# Mutating a nanobody against a MerR family regulator

The target is a MerR family transcriptional regulator from Lachnospiraceae, possibly just one domain of it. The site centres on an exposed strand and its flanking loops, with the N-terminal segment and nearby helices alongside.

Target sequence: MNRKNYLYSSGEFAKLTGVNKRTLHYYNEIGLFRPEIIGENGYHYYTCFQFTELELILTLRKIGLSIDEIKDYSSRPSDESFTEMMTKNKHPPA

Starting nanobody (VHH): QVQLQESGGGLVQAGGSLRLSCAASGRTSSIKMVGWFRKAPGKEREFVAAIRWISGNTYYADSVKGRFAFSRDNAKNTVYLQMNSLKPEDTAVYYCVASERRYLSVTEGEEGQYWGQGTQVTVSS

Predicted complex (target, then binder):
Amino acid sequence: MNRKNYLYSSGEFAKLTGVNKRTLHYYNEIGLFRPEIIGENGYHYYTCFQFTELELILTLRKIGLSIDEIKDYSSRPSDESFTEMMTKNKHPPA
Amino acid sequence: QVQLQESGGGLVQAGGSLRLSCAASGRTSSIKMVGWFRKAPGKEREFVAAIRWISGNTYYADSVKGRFAFSRDNAKNTVYLQMNSLKPEDTAVYYCVASERRYLSVTEGEEGQYWGQGTQVTVSS
Repeated sequence: MNRKNYLYSSGEFAKLTGVNKRTLHYYNEIGLFRPEIIGENGYHYYTCFQFTELELILTLRKIGLSIDEIKDYSSRPSDESFTEMMTKNKHPPA
Repeated sequence: QVQLQESGGGLVQAGGSLRLSCAASGRTSSIKMVGWFRKAPGKEREFVAAIRWISGNTYYADSVKGRFAFSRDNAKNTVYLQMNSLKPEDTAVYYCVASERRYLSVTEGEEGQYWGQGTQVTVSS
């Protein structure tokens, strides 16, 4: 099976990432991290491309970025935005 | 705005095949995902299949995996859903959906999503 075309249920994704389903639901609710397919009755599906995205989000939270700062970064189209964000956080305003 | 027009539905016997088409027009350059949802009488609208527009990766609900194939024709701004080995359980109105976001949602009011009018597929036993 081609893993690039596989859909992970919320339970599978939670197990593989170590992030509980309640947290994944919350992240979708606030727009921080959404499943790639949002179905009826709470059926949420994630793709293999989202493992790295979630890891990055969790890392940014650990280094102190707020939810709003992470959402602003996530709306940008390129990896150069990450470098700019890291430079900005190395020199915070007084 | 984006307009979607589905076609290719109809009546077919179980085990038969149909090919659905979804032609997109309007401001389509911002579309990131296209998919199909279906609504059967007495059931909730459910996910069927999706394609990531740029990468071409395809995804299928478990109930259709191995029987349905999603493809696209870039020259015509059109996607196709080839439906083989059809079952009576596949009877539904099939809706094409296009999204400007990196996700597809069953929610009709979702911002950045556009829905077609639907095409009826009826599979007789």

Numbering is sequential along each chain, with no antibody scheme. All structures and binding effects here are computed, not measured. Each variant is built on and compared with the working design, the best one so far.

## S105L

Binder S105, in CDR3, rests against target I38. Leucine here is predicted to weaken binding sharply, and the variant has no reliable docked position. More hydrophobic surface beside an isoleucine sounds attractive, but there may be too little room for it.

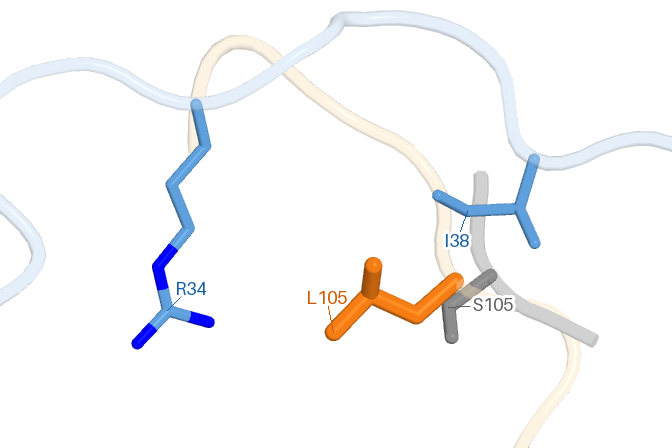
S105L near target R34 and I38, with the old side chain gray, the new one orange and target residues blue. Only one of the repeated predictions is pictured each time, with dashes for its possible hydrogen bonds; the text follows the consensus of the predictions, so the two can differ.

## R52N, I54S and L104R

In CDR2, R52 forms a salt bridge with target E36 and packs against F49, while I54 has no consistent contact. L104, in CDR3, pairs its backbone with target E36 and I38 and lies against I37.

The combination badly underperforms in silico, leaving the binding mode uncertain. Losing the salt bridge and putting charge beside I37 are both plausible causes.

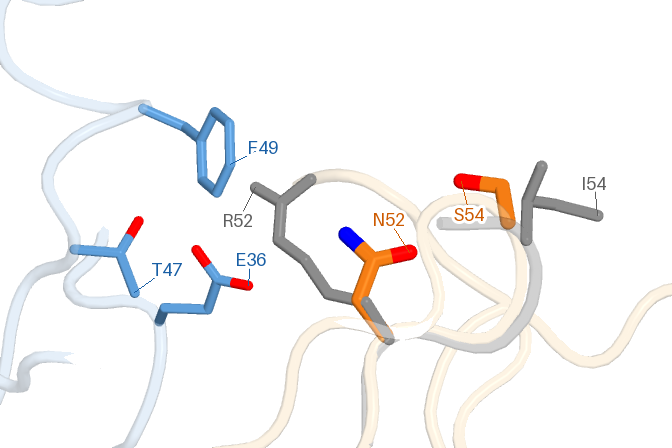
R52N and I54S, laid onto the earlier design's pose, with target E36, T47 and F49.

## L104S

This variant changes only the leucine that covers target I37. Serine is predicted to be very harmful, and no dependable complex emerges. Serine can make the same backbone hydrogen bonds, so the leucine side chain probably supplies packing that holds the paired strands together.

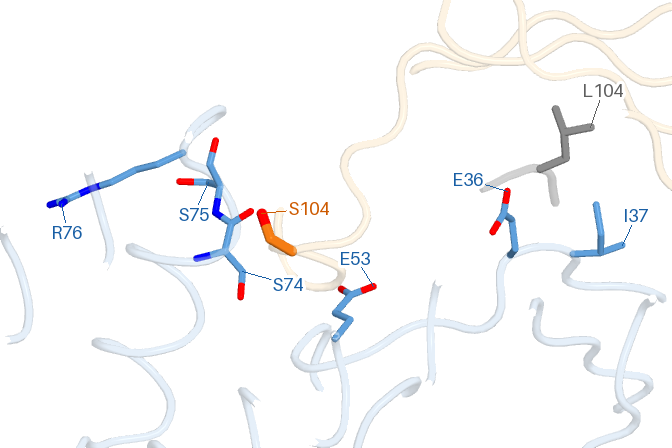
L104S, laid onto the earlier design's pose, with target residues including E36 and I37.

## V106A

Binder V106 hydrogen-bonds to target I38 through the backbone and packs against G39 and E40. With alanine, the modelled interaction gets weaker.

The local contacts survive, and new ones include binder R45 to target E40 and binder E110 to target R34. However, binder N57, T58 and Y59 lose their hydrogen bonds to target K4 and N5. A small shift of the whole nanobody may cost more at CDR2 than it gains elsewhere.

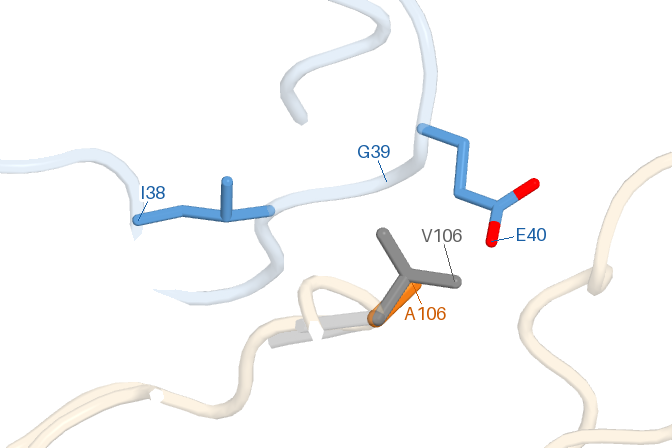
V106A beside target I38, G39 and E40.

## R102K, Y103Q and V106A

In CDR3, R102 only grazes target E36 and E53, Y103 lies against R34, E36 and I38, and V106 meets I38 through E40. Together, these mutations are predicted to improve binding, and the variant becomes the working design.

K102 forms a salt bridge with target E53, Q103 packs against R34 and I38, and A106 keeps the backbone bond to I38. Framework R45 also gains a backbone hydrogen bond with target E40. Since V106A alone was unfavorable, the gain presumably needs one or both of its partners, perhaps by letting the loop settle differently.

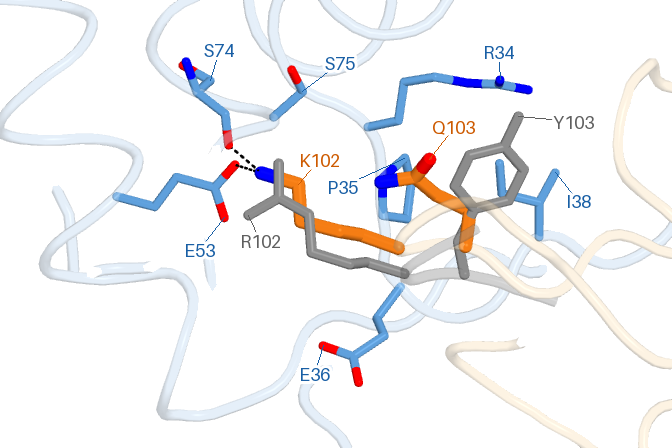
Y103Q and R102K with target residues including R34, E36, I38 and E53.

## R52S, Y59K and K102R

Binder R52 and K102 form salt bridges with target E36 and E53, respectively. Y59 hydrogen-bonds to the backbone of target K4 and packs across N5, Y6, L7 and T47.

This set is predicted to impair binding severely, and its placement is unresolved. Removing a charge pair and a broad aromatic contact together could explain that, though their effects cannot be separated.

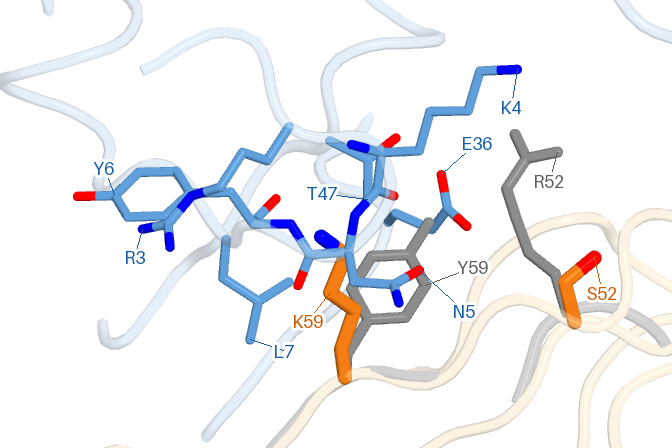
Y59K and R52S, laid onto the earlier design's pose, with target K4 through L7, E36 and T47 among the residues drawn.

## L104F

Here L104, the binder's contact with target I37, becomes aromatic. The modelled interaction gets much weaker, with no trustworthy pose. Given the serine result, this position seems to need leucine's size and shape as well as its hydrophobicity.

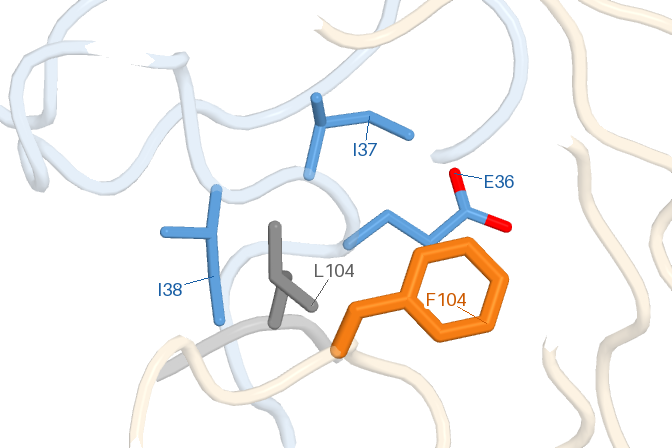
L104F beside target E36, I37 and I38.

## N57P, T58M and Y59T

In CDR2, N57 hydrogen-bonds to target N5 and touches F49, T58 brushes N5, and Y59 spans K4 through L7 and T47. Replacing all three is predicted to be harmless but no help, so the working design stays.

P57 still meets target F49, M58 skims Y6 and F49, and T59 packs against Y6 and T47. The hydrogen bonds to K4 and N5 disappear, as does binder M33's contact with target E36. This edge looks adaptable, which also cautions against blaming those bonds alone for the V106A result.

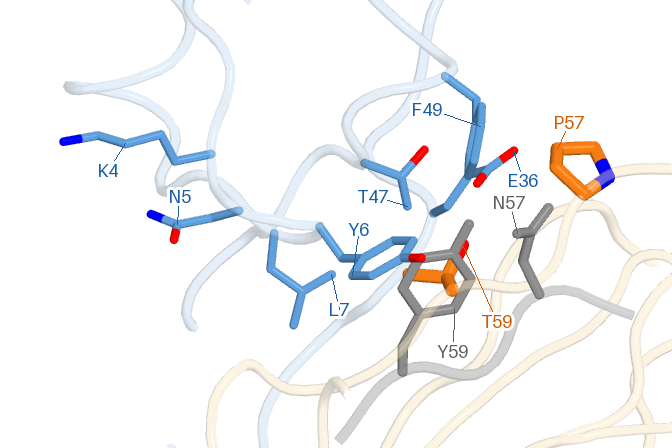
Y59T and N57P with target residues including K4, N5, Y6, T47 and F49.

## S105G

Binder S105 packs against target I38, and glycine removes its side chain. The mutation is predicted to weaken binding. G105 hardly reaches I38 and may also loosen the loop. With leucine unfavorable too, a small side chain seems to fit best.

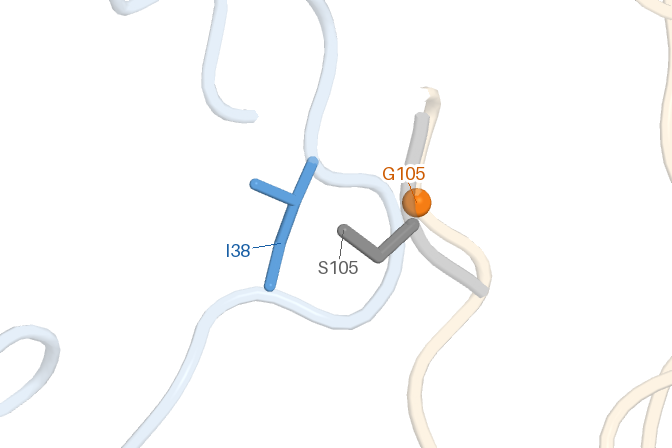
S105G beside target I38.

## R52W, T58H and L104N

Binder R52 engages target E36 and F49, T58 lightly touches N5, and L104 covers I37. This variant underperforms by a wide margin in silico and cannot be placed with confidence. Tryptophan cannot form the salt bridge, and asparagine makes position 104 polar. Either could be enough.

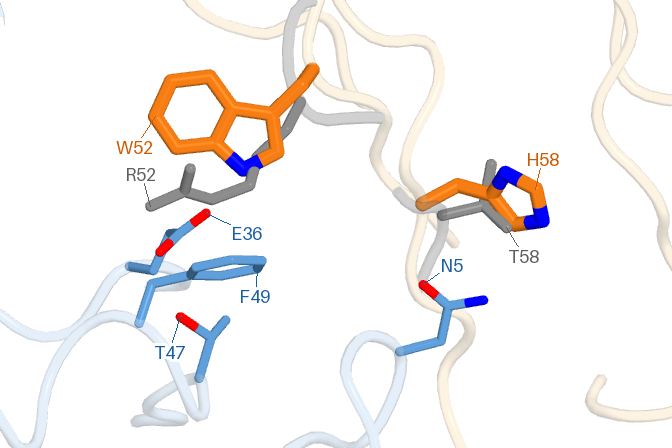
R52W and T58H, laid onto the earlier design's pose, with target N5, E36, T47 and F49.

## M33I

Binder M33, in CDR1, packs against target E36. Isoleucine is predicted to strengthen binding, and it is carried into the working design.

I33 keeps that contact, and binder Y59 gains a hydrogen bond to E36. Binder E44 no longer holds its negative charge close to target E40, although K102 loses its salt bridge with target E53. The shorter, branched side chain may let its neighbors fit better around E36.

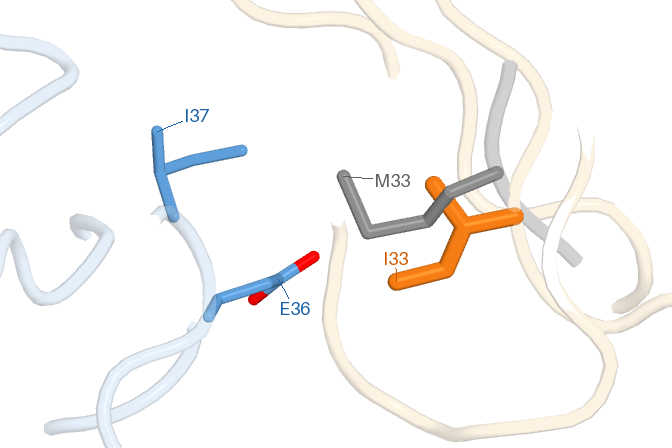
M33I beside target E36 and I37.

## K32R

Binder K32 has no lasting contact with the target. Arginine leaves predicted binding about the same and is not kept. It finds no steady partner either, as suits a conservative swap outside the interface.

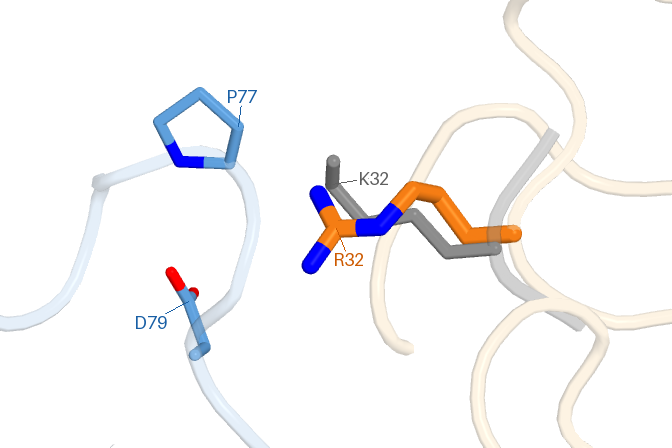
K32R with target P77 and D79.

## R52V, T58L and S105I

Binder R52 now forms salt bridges with target E36 and E53 while packing against F49. T58 grazes Y6 and F49, and S105 rests on I38. These mutations are predicted to be strongly harmful.

V52 scarcely reaches E36, and binder I33 loses contact with it. L58 remains marginal, and I105 still meets I38. New contacts from binder K102 to target E36 and binder T107 to target E40 apparently do not compensate. Losing the arginine is a likely cost, but so is extra bulk at 105.

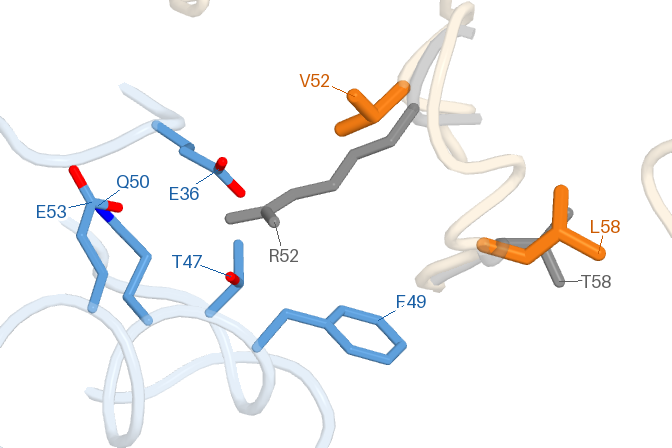
R52V and T58L with target E36, T47, F49, Q50 and E53.

## I33L, T58V and L104Y

Binder I33 touches target E36, T58 skims Y6 and F49, and L104 pairs with the strand at I37. The modelled interaction gets far weaker.

Each replacement keeps its predecessor's contacts, including the backbone bonds at 104. Binder S105 loses target I38, however, and Q103 shifts from target E36 to R34. The ring may displace CDR3, consistent with L104F, though this variant does not isolate it.

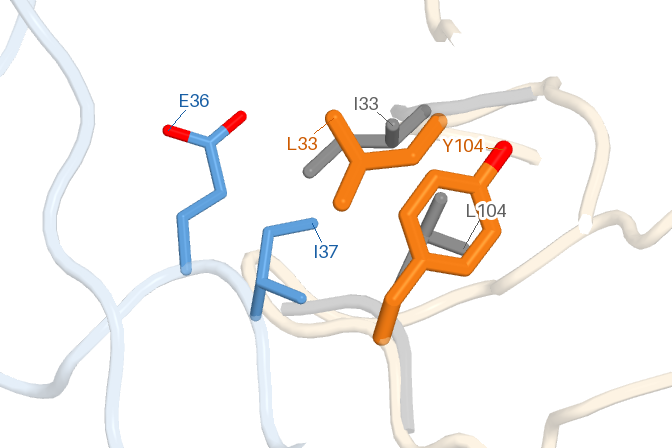
L104Y and I33L beside target E36 and I37.

## K102R

Binder K102 now makes only glancing contact with target E36 and S74. Restoring arginine is predicted to be neutral, and lysine stays. R102 forms a salt bridge with target E53, but binder E44 again sits near the like charge of target E40. These effects may cancel.

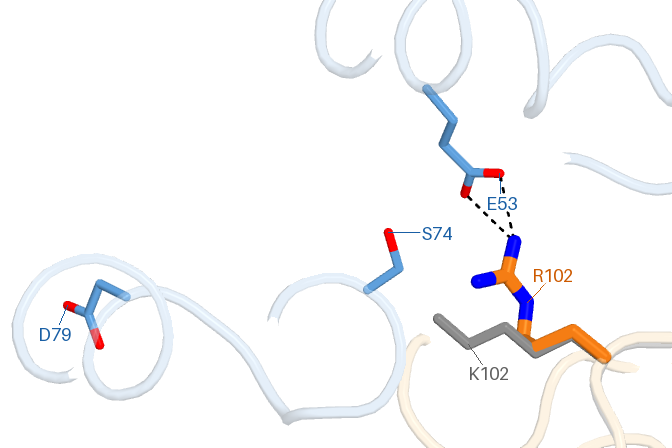
K102R with target E53, S74 and D79.

## S55G

Binder S55, in CDR2, makes no steady target contact. With glycine, the modelled interaction is essentially unchanged, so serine stays. G55 also stays clear of the target, which probably explains the tolerance.

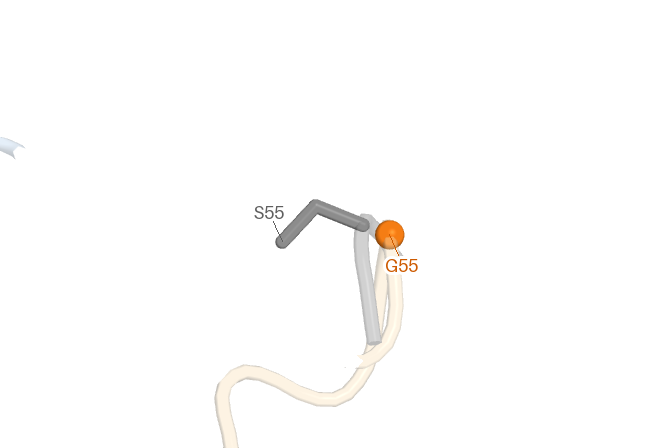
S55G, with no target residue close enough to be drawn.

## The final design

The best design carries M33I, R102K, Y103Q and V106A. It far outperforms the starting nanobody in silico, and its interface is predicted with confidence.

Final sequence: QVQLQESGGGLVQAGGSLRLSCAASGRTSSIKIVGWFRKAPGKEREFVAAIRWISGNTYYADSVKGRFAFSRDNAKNTVYLQMNSLKPEDTAVYYCVASERKQLSATEGEEGQYWGQGTQVTVSS

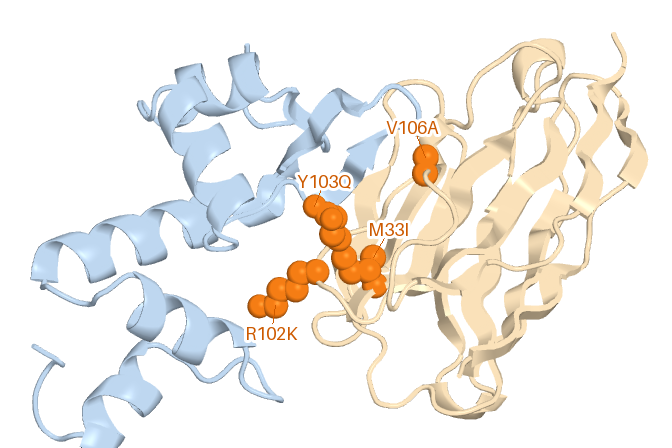
The whole final complex, with the target pale blue, the binder pale orange and side chains that differ from the start as orange spheres.

## What this target wants

The predictions favor a CDR3 that pairs backbone to backbone with target E36 and I38, through binder positions 104 and 106. Leucine is preferred at 104 over I37, and serine at 105 beside I38. Avoid small polar or aromatic replacements at 104, and both bulk and glycine at 105. Alanine at 106 is favored only in the company of K102 and Q103.

Around target E36, the models favor isoleucine at binder 33 and arginine at 52, which also reaches target E53 and F49. Every variant lacking R52 does much worse in silico, although each carries other mutations too. Position 102 accepts lysine or arginine.

Binder F47 and Y59 cover target L7 and I37, but positions 57 to 59 tolerate at least one joint replacement, and the swaps at 32 and 55 make little predicted difference. Extra salt bridges or hydrophobic bulk do not reliably help, so the predictions favor preserving the fit along the central strand first.